Designing a Helical Minibinder Against Octanoyltransferase: Reading the Interface Residue by Residue

The surface of the target that the binder covers is a mixed one: greasy patches sit beside exposed basic side chains, and stretches of loop leave backbone groups free to hydrogen bond. The target is an octanoyltransferase from Burkholderiales, an enzyme that transfers an octanoyl group during the making of lipoate. The binder is a 74-residue helical minibinder.

Target sequence: MSILVRHLGLVDYETTYQAMRDFTQGRDSNTPDEIWVLEHPPVFTLGLAGDPSNLHDPSSHIPLVQVDRGGEITYHGPGQIVVYLLLDLRRLGLFVKELVSRIEQSLIDTLTDFAIQAERHPGAPGIYIAQNSAVALEYRGTKIAALGLKISKGCSYHGLALNVATDLGAFARIHPCGYEGLRTIDMQTLGIKDNKGTISQTLIGHLQKQLISI
Starting binder sequence: STLEEIRLERFRAGVLAYANAVRRIFIKEGAPQRYLEQIDYLIGLFKKIDPSSELFNDNIRILLDLVARYKESQ

The predicted pose of the binder on its target:
């Protein structure tokens, strides 16, 4: 059974969040798996492990939405590729750890195709600029992609976010009290000029390769 | 509040004890490496996630499913 890819464009966060939950609640063993590729208007989302005091924006016009994914607070906005992964893990023959690892590898492989060396950090979900990367020292160890999932009845929803050319100023508002360093980066700051469509096609290709068990 | 915190930490400890017992069984019975990787992943999460959260409960359900899948594979 193949994975259906849906390109949703720029879509409202809360509507899409409810659609993921409805899909997951209503699916059965005959429902094809889906990948949704999209962007959101500016929004802060607070995961189940999140601390809202880590958002430092006293004049924020960007809404904060409580959600049911794992992880802490994050940001979505135009120029960030969001991919939601609506997968039946039992049908794919995957454990959750394996799904997380394959998503991470898809992101690493995508970034490699664009000459960005990136790595995992154990215990810290997401993909980070590699310490051995040739980029400026200040960019090493910064987060370029976020990952957060929810598993319900053996089926996943939520997914990943890849920073192509997004509002890094919005990300700068998310930090533990007293932290001042650069924490988040995008591909544009690293010199990538390729359009979002090319980058998303590459990412979807790597995701499909990693998720198809033959 | 303090009494609740004690109850929740005892709950976490019980879940970790069960997960570690499952891990010992996987080792004793020579379970494929992927089972060990999954149980270790879950143990790591149980140590970090707030035991009162829905996320903690979601991971308990994943653990129970892992055990069921292992029994089915025997």
């Amino acid at each position: 059974m193949s994975i259906l890819v849906r390109h949703l464009g720029l879509v409202d966060y809360e509507t899409t969040y409810q659609a993921m939950r409805d899909f997951t609640q209503g699916r059965d063993s005959n429902t094809p798996d889906e990948i949704w590729v999209l962007e959101h208007p500016p929004v802060f989302t607070l995961g189940l492990a999140g601390d809202p005091s880590n958002l430092h924006d006293p004049s924020s016009h960007i809404p904060l939405v409580q959600v049911d994914r794992g992880g802490e607070i994050t940001y979505h906005g135009p120029g960030q590729i969001v991919v939601y992964l609506l997968l039946d893990l039992r049908r794919l023959g995957l454990f959750v750890k394996e799904l997380v690892s394959r998503i991470e590898q898809s992101l690493i492989d995508t970034l490699t195709d664009f000459a960005i060396q990136a790595e995992r950090h154990p215990g810290a979900p997401g993909i980070y600029i590699a310490q051995n990367s040739a980029v400026a020292l200040e960019y090493r160890g910064t987060k370029i992609a976020a990952l957060g999932l929810k598993i319900s009845k053996g089926c996943s929803y939520h997914g990943l976010a890849l920073n192509v050319a997004t509002d890094l100023g919005a990300f700068a508002r998310i930090h533990p009290c007293g932290y001042e360093g650069l924490r988040t980066i995008d591909m544009q700051t690293l010199g990538i000029k390729d359009n979002k469509g090319t980058i998303s096609q590459t990412l979807i290709g790597h995701l499909q390769k990693q998720l198809i068990s033959i | 509040s303090t009494l609740e915190e004690i109850r929740l930490e005892r709950f976490r400890a019980g879940v970790l004890a069960y997960a570690n017992a499952v891990r010992r069984i996987f080792i004793k019975e020579g379970a494929p490496q992927r089972y060990l990787e999954q149980i270790d992943y879950l143990i790591g999460l149980f140590k970090k996630i707030d035991p009162s959260s829905e996320l903690f409960n979601d991971n308990i359900r994943i653990l129970l499913d892992l055990v069921a899948r292992y029994k089915e594979s025997q």

Two binder helices do the work. In the starting design, helix 2 lies along the target's Gly93 to Glu98 stretch, where binder Arg34 pairs with target Glu98 and binder Tyr35 covers target Phe95. Helix 3 reaches target Leu48 and Gly70 through Leu55, target Lys150 through Asp58, and target Arg90 through Asp65 and Glu72.

Each round below tests one or more mutations on the working design, meaning the best design so far. The structures are modelled, and whether a change helps or hurts binding is likewise a computed prediction that no measurement has confirmed.

Round 1. The mutations are p.Ile25Val + p.Gln38Glu + p.Glu72Gln, and together they are predicted to bind better, so the trio enters the working design. Residue 25, in helix 1, has no steady target contact before or after. In helix 3, Gln72 gives up Glu72's salt bridge with target Arg90. In helix 2, Glu38 keeps the side-chain hydrogen bonds to the backbone of target Val96 and Lys97, stays against Phe95 and now also touches Val96. A negative charge near basic Lys97 may help, but this round alone cannot say which mutation matters.

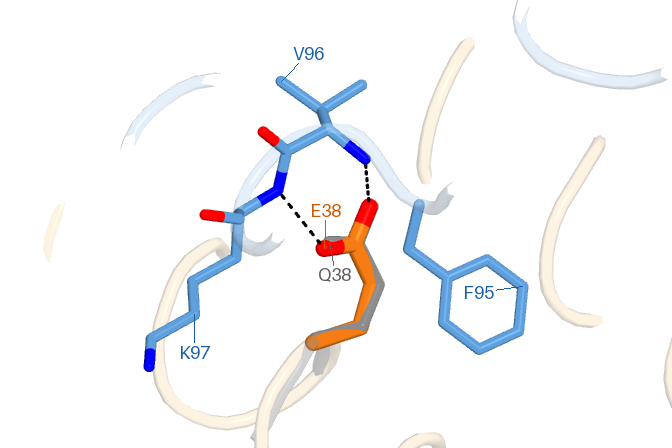
Close-up of p.Gln38Glu, with the old side chain gray, the new one orange, and target residues Phe95, Val96 and Lys97 blue. Throughout, dashed lines are the polar contacts of just the one model drawn; the text follows the consensus of the predictions, so the two can differ.

Round 2. Next comes p.Tyr35Arg + p.Leu66Ile, which the calculation strongly disfavors; the working design stands. Tyr35 in helix 2 and Leu66 in helix 3 both rest against target Phe95. The variant's placement on the target is not predicted reliably, so its new contacts cannot be read. A likely factor is that charged arginine replaces an aromatic ring beside Phe95, though the two mutations are not separated.

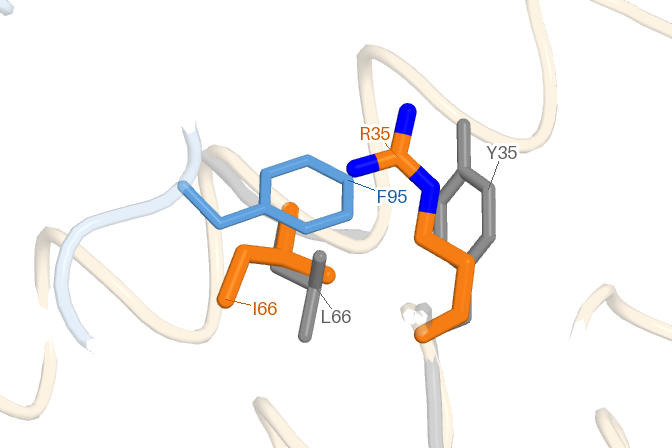
Close-up of p.Tyr35Arg + p.Leu66Ile, laid onto the earlier design's pose, with target Phe95.

Round 3. The single mutation p.Glu54Tyr is predicted to bind worse and is not kept. In the working design, Glu54 in helix 3 forms a salt bridge with target Lys150. Tyr54 makes no lasting contact with the target. Tyrosine carries no negative charge to answer the lysine, which probably accounts for the loss.

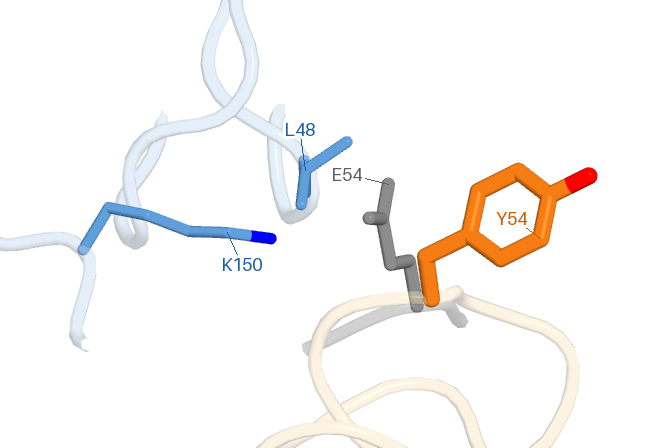
Close-up of p.Glu54Tyr, with target residues Leu48 and Lys150.

Round 4. With p.Tyr35Leu + p.Leu66Ile, binding is expected to be hurt badly, and the working design is unchanged. Both new side chains still touch target Phe95. Around them, however, binder Arg34 loses its hydrogen bond to the Gly93 backbone and its contact with Phe95, while Glu38 leaves Val96. Glu37 and Glu38 gain contact with Lys97, and Glu38 a hydrogen bond to the Glu98 backbone. Leucine, lacking an aromatic ring, may be a poorer partner for Phe95, but the pair was tested only together.

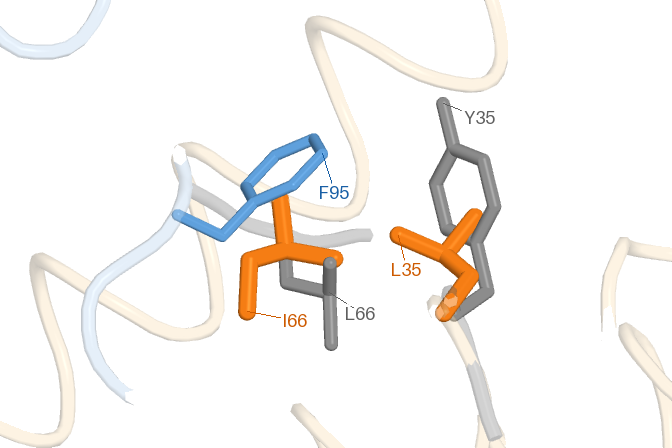
Close-up of p.Tyr35Leu + p.Leu66Ile, with target Phe95.

Round 5. The combination p.Arg34Leu + p.Glu54Ile + p.Leu55Val is computed to be highly unfavorable and is dropped. Before the change, Arg34 bonds to the Gly93 backbone, lies against Phe95 and pairs with Glu98; Glu54 pairs with Lys150; Leu55 covers Leu48 and Gly70. No trustworthy bound arrangement emerges for the variant. Two charged partners become greasy side chains that cannot form salt bridges, a plausible reason, though the blame cannot be divided.

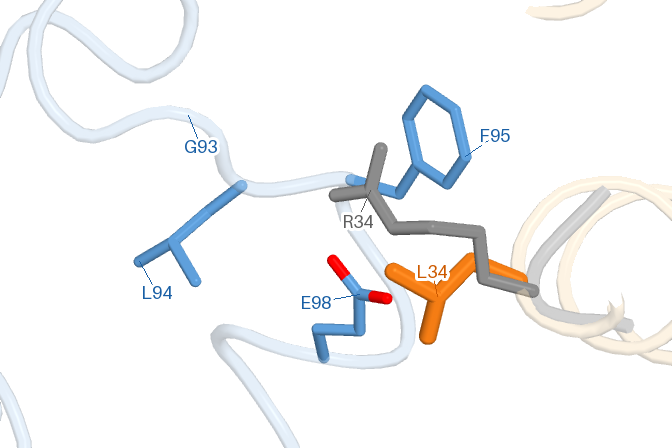
Close-up of p.Arg34Leu, laid onto the earlier design's pose, with target residues Gly93, Leu94, Phe95 and Glu98.

Round 6. For p.Lys48Pro, the calculation sees essentially no change, so the mutation is not carried forward. Lys48, in helix 2, hydrogen bonds through its side chain to the backbone of target Gly123. Proline has no such group, and the contact disappears. That the prediction hardly moves suggests this bond contributes little.

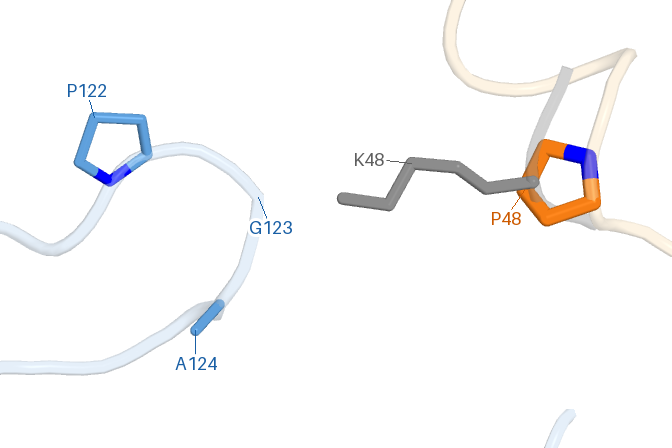
Close-up of p.Lys48Pro, with target residues Pro122, Gly123 and Ala124.

Round 7. Shortening one side chain, p.Glu38Asp is strongly disfavored by the calculation, and Glu38 stays. Glu38 touches Phe95 and Val96 and bonds to the backbone of Val96 and Lys97. The aspartate version has no dependable predicted pose. Since the charge is the same, the shorter reach is the likeliest culprit.

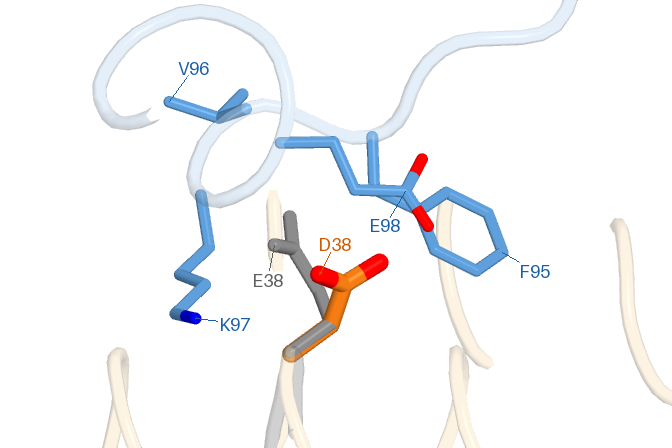
Close-up of p.Glu38Asp, laid onto the earlier design's pose, with target residues Phe95, Val96, Lys97 and Glu98.

Round 8. Now p.Glu38Gln restores the starting residue at this position alone, and it is predicted to bind much worse; it is rejected. Gln38 still touches Phe95 and bonds to the Lys97 backbone, but the bond to the Val96 backbone and the contact with Val96 are gone. Binder Arg34 also moves off Glu98. Glutamine is close to glutamate in size, so the missing negative charge probably matters. This isolates position 38: in this setting, glutamate is clearly preferred.

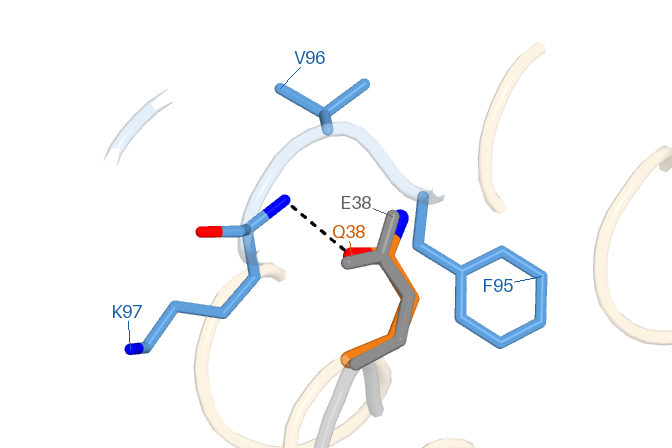
Close-up of p.Glu38Gln, with target residues Phe95, Val96 and Lys97.

Round 9. Testing p.Glu37Phe + p.Asp58Glu gives a pair that is expected to hurt binding severely, and neither mutation is kept. Glu37, in helix 2, only grazes target Lys97, whereas Asp58, in helix 3, holds Lys150 in a salt bridge. The variant cannot be placed with confidence. Phenylalanine removes a negative charge near Lys97, while Glu58 keeps its charge but is longer; which change does the harm is unresolved.

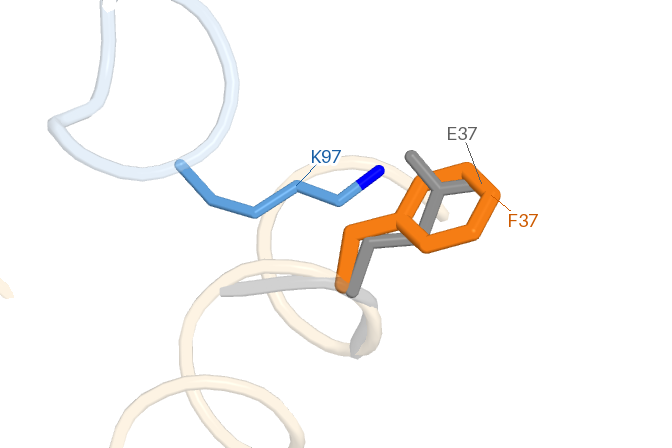
Close-up of p.Glu37Phe, laid onto the earlier design's pose, with target Lys97.

Round 10. The triple p.Tyr35Arg + p.Leu55Phe + p.Asp65Ser is computed to be very unfavorable, leaving the working design as it was. It alters the contact with Phe95 (Tyr35), the cover over Leu48 and Gly70 (Leu55) and the salt bridge with Arg90 (Asp65). The new contacts are too uncertain to interpret. Uncharged serine cannot replace aspartate's salt bridge, which may be part of the problem.

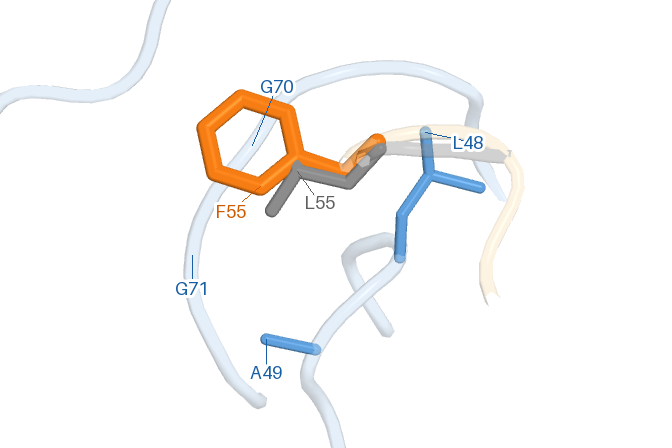
Close-up of p.Leu55Phe, laid onto the earlier design's pose, with target residues Leu48, Ala49, Gly70 and Gly71.

Round 11. Trimmed by p.Leu55Ala, the binder is predicted to bind worse, and Leu55 is retained. Leucine touches both Leu48 and Gly70; alanine still reaches Leu48 but not Gly70. The smaller side chain presumably buries less greasy surface.

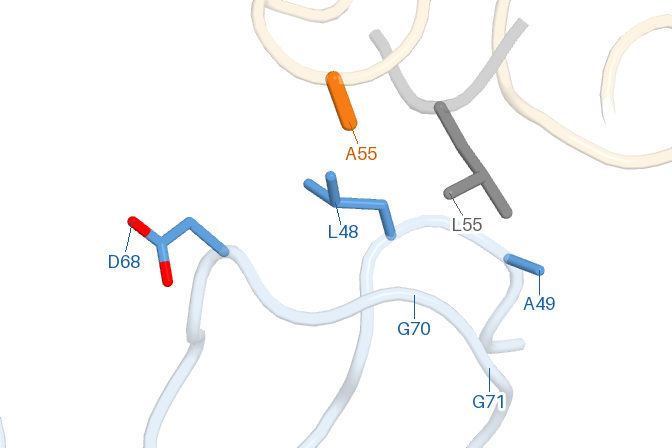
Close-up of p.Leu55Ala, with target residues Leu48, Ala49, Asp68, Gly70 and Gly71.

Round 12. The pair p.Pro32Gln + p.Leu64Glu is favored by the calculation and joins the working design. Residue 32 sits in a loop and residue 64 in helix 3, and neither has a steady target contact before or after. The contacts therefore do not explain the gain, nor do they show which mutation brings it.

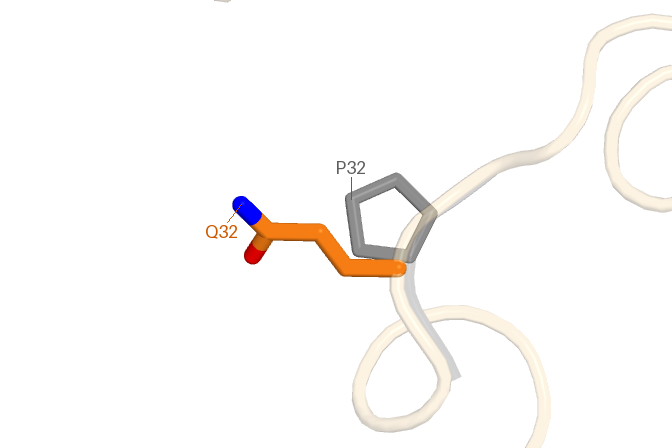
Close-up of p.Pro32Gln, with no target residue close enough to be drawn.

Round 13. Then p.Lys28Glu + p.Leu55Asp leaves predicted binding about where it was, and the working design does not change. Residue 28, in helix 1, has no steady target contact in either form. Asp55 keeps touching Leu48 but loses Gly70. A charged side chain looks ill suited to leucine's place, yet no clear penalty appears, and the contacts do not say why.

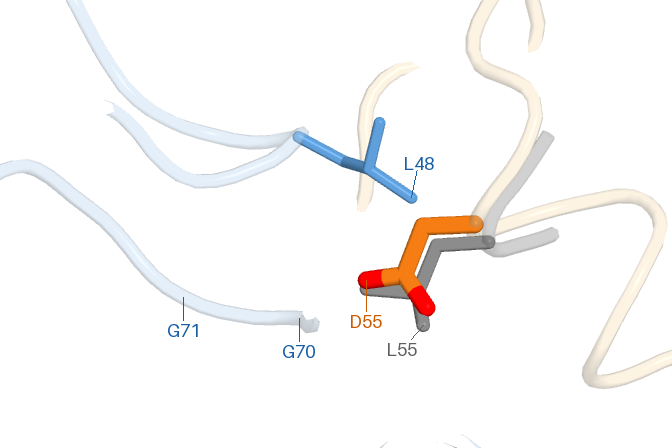
Close-up of p.Leu55Asp, with target residues Leu48, Gly70 and Gly71.

Round 14. Changing both helices, p.Arg34Gln + p.Asp58Gly is strongly disfavored and set aside. Arg34 had its salt bridge with Glu98 and its bond to the Gly93 backbone; Asp58 had its salt bridge with Lys150. The variant's pose is not reliable. Neither replacement carries a charge, so both salt bridges would be lost, a reasonable but shared explanation.

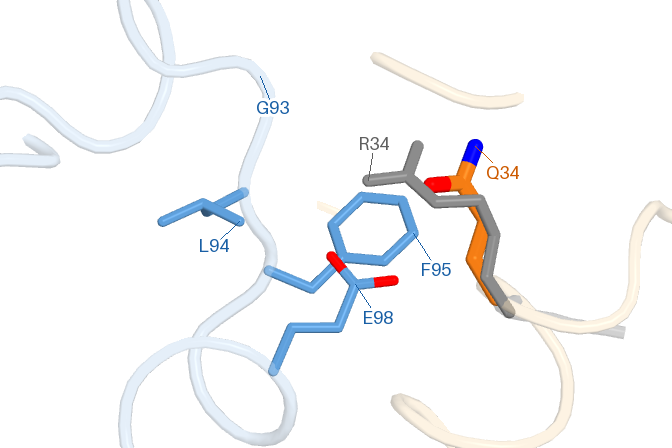
Close-up of p.Arg34Gln, laid onto the earlier design's pose, with target residues Gly93, Leu94, Phe95 and Glu98.

Round 15. On its own, p.Lys28Glu is computed to be neutral, and it is not adopted. This helix 1 position has no steady target contact with either side chain, which fits the flat result. It also suggests that p.Leu55Asp cost little in round 13.

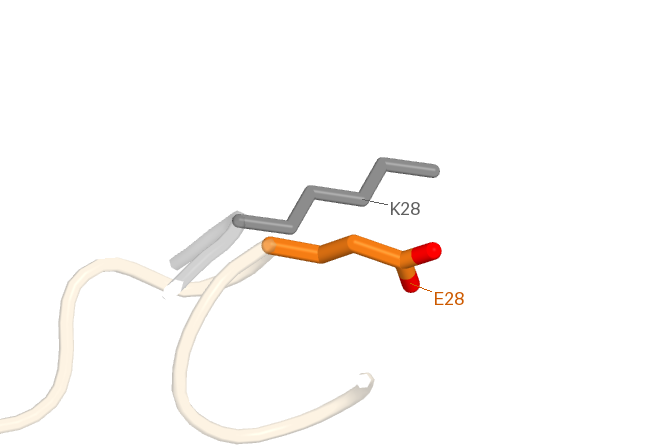
Close-up of p.Lys28Glu, with no target residue close enough to be drawn.

Round 16. All in helix 2, p.Arg34Leu + p.Glu38Tyr + p.Lys48Leu is expected to hurt binding greatly, and the working design holds. The replaced side chains had bonded to the backbone of Gly93 (Arg34), Val96 and Lys97 (Glu38), and Gly123 (Lys48). The prediction settles on no credible pose. Leucine cannot keep Arg34's salt bridge with Glu98, one probable contributor among several.

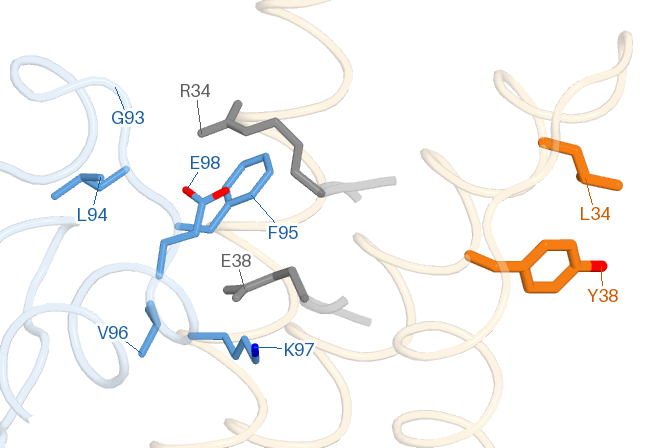
Close-up of p.Arg34Leu + p.Glu38Tyr, laid onto the earlier design's pose, with target residues Gly93, Leu94, Phe95, Val96, Lys97 and Glu98.

Round 17. The charge reversal p.Arg61Glu is predicted to bind better and becomes part of the working design. Arg61, in helix 3, had no steady target contact. Glu61 forms a side-chain hydrogen bond to the backbone of target Lys153. A negative side chain also seems better matched to this lysine-bearing edge than a positive one.

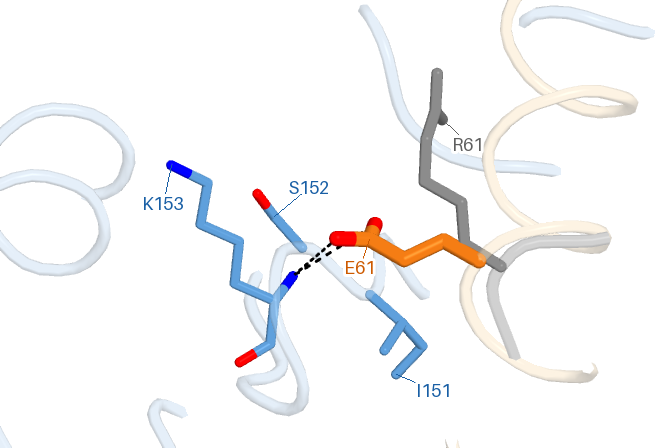
Close-up of p.Arg61Glu, with target residues Ile151, Ser152 and Lys153.

The working design after round 17 is the overall best. It carries p.Ile25Val + p.Pro32Gln + p.Gln38Glu + p.Arg61Glu + p.Leu64Glu + p.Glu72Gln and is strongly favored over the start by the calculation.

Final binder sequence: STLEEIRLERFRAGVLAYANAVRRVFIKEGAQQRYLEEIDYLIGLFKKIDPSSELFNDNIEILEDLVARYKQSQ

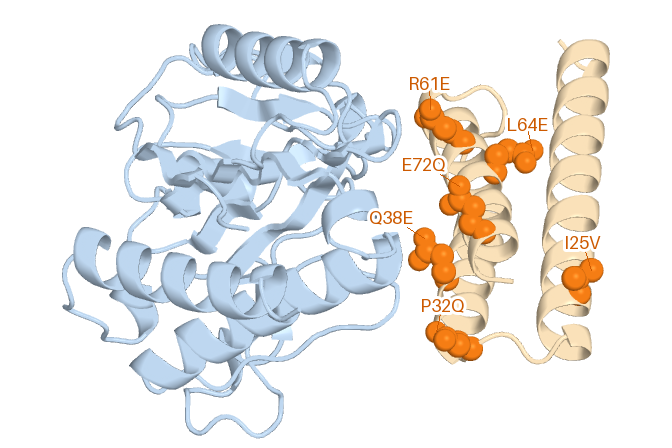
The whole final complex, with the target pale blue, the binder pale orange, and the side chains that differ from the start shown as orange spheres.

What this target wants from a binder, as far as the predictions go, is acidic side chains of suitable length facing its basic residues, and a well-filled contact around Phe95. The clearest position is binder residue 38: glutamate is favored over both glutamine and aspartate in single tests, so charge and reach both appear to count. Glutamate also does better than tyrosine at 54, facing Lys150, and better than arginine at 61, beside Lys153.

Other positions call for more caution. Replacing Arg34, Tyr35, Asp58 or Asp65 always came with a large predicted loss, but always alongside other mutations. The predictions favor keeping arginine near Glu98, tyrosine against Phe95, and aspartate opposite Lys150 and Arg90, without proving that each is essential. At 55, leucine is favored over alanine, yet aspartate seems tolerated. Nor is every polar contact precious: losing Lys48's bond to Gly123 changed little, and the improved trio of round 1 gave up Glu72's salt bridge.

What the predictions advise against is removing negative charge near Lys97 or Lys150, shortening Glu38, and altering several contact residues at once. Positions away from the target can still matter, as round 12 shows, even when the contacts offer no reason.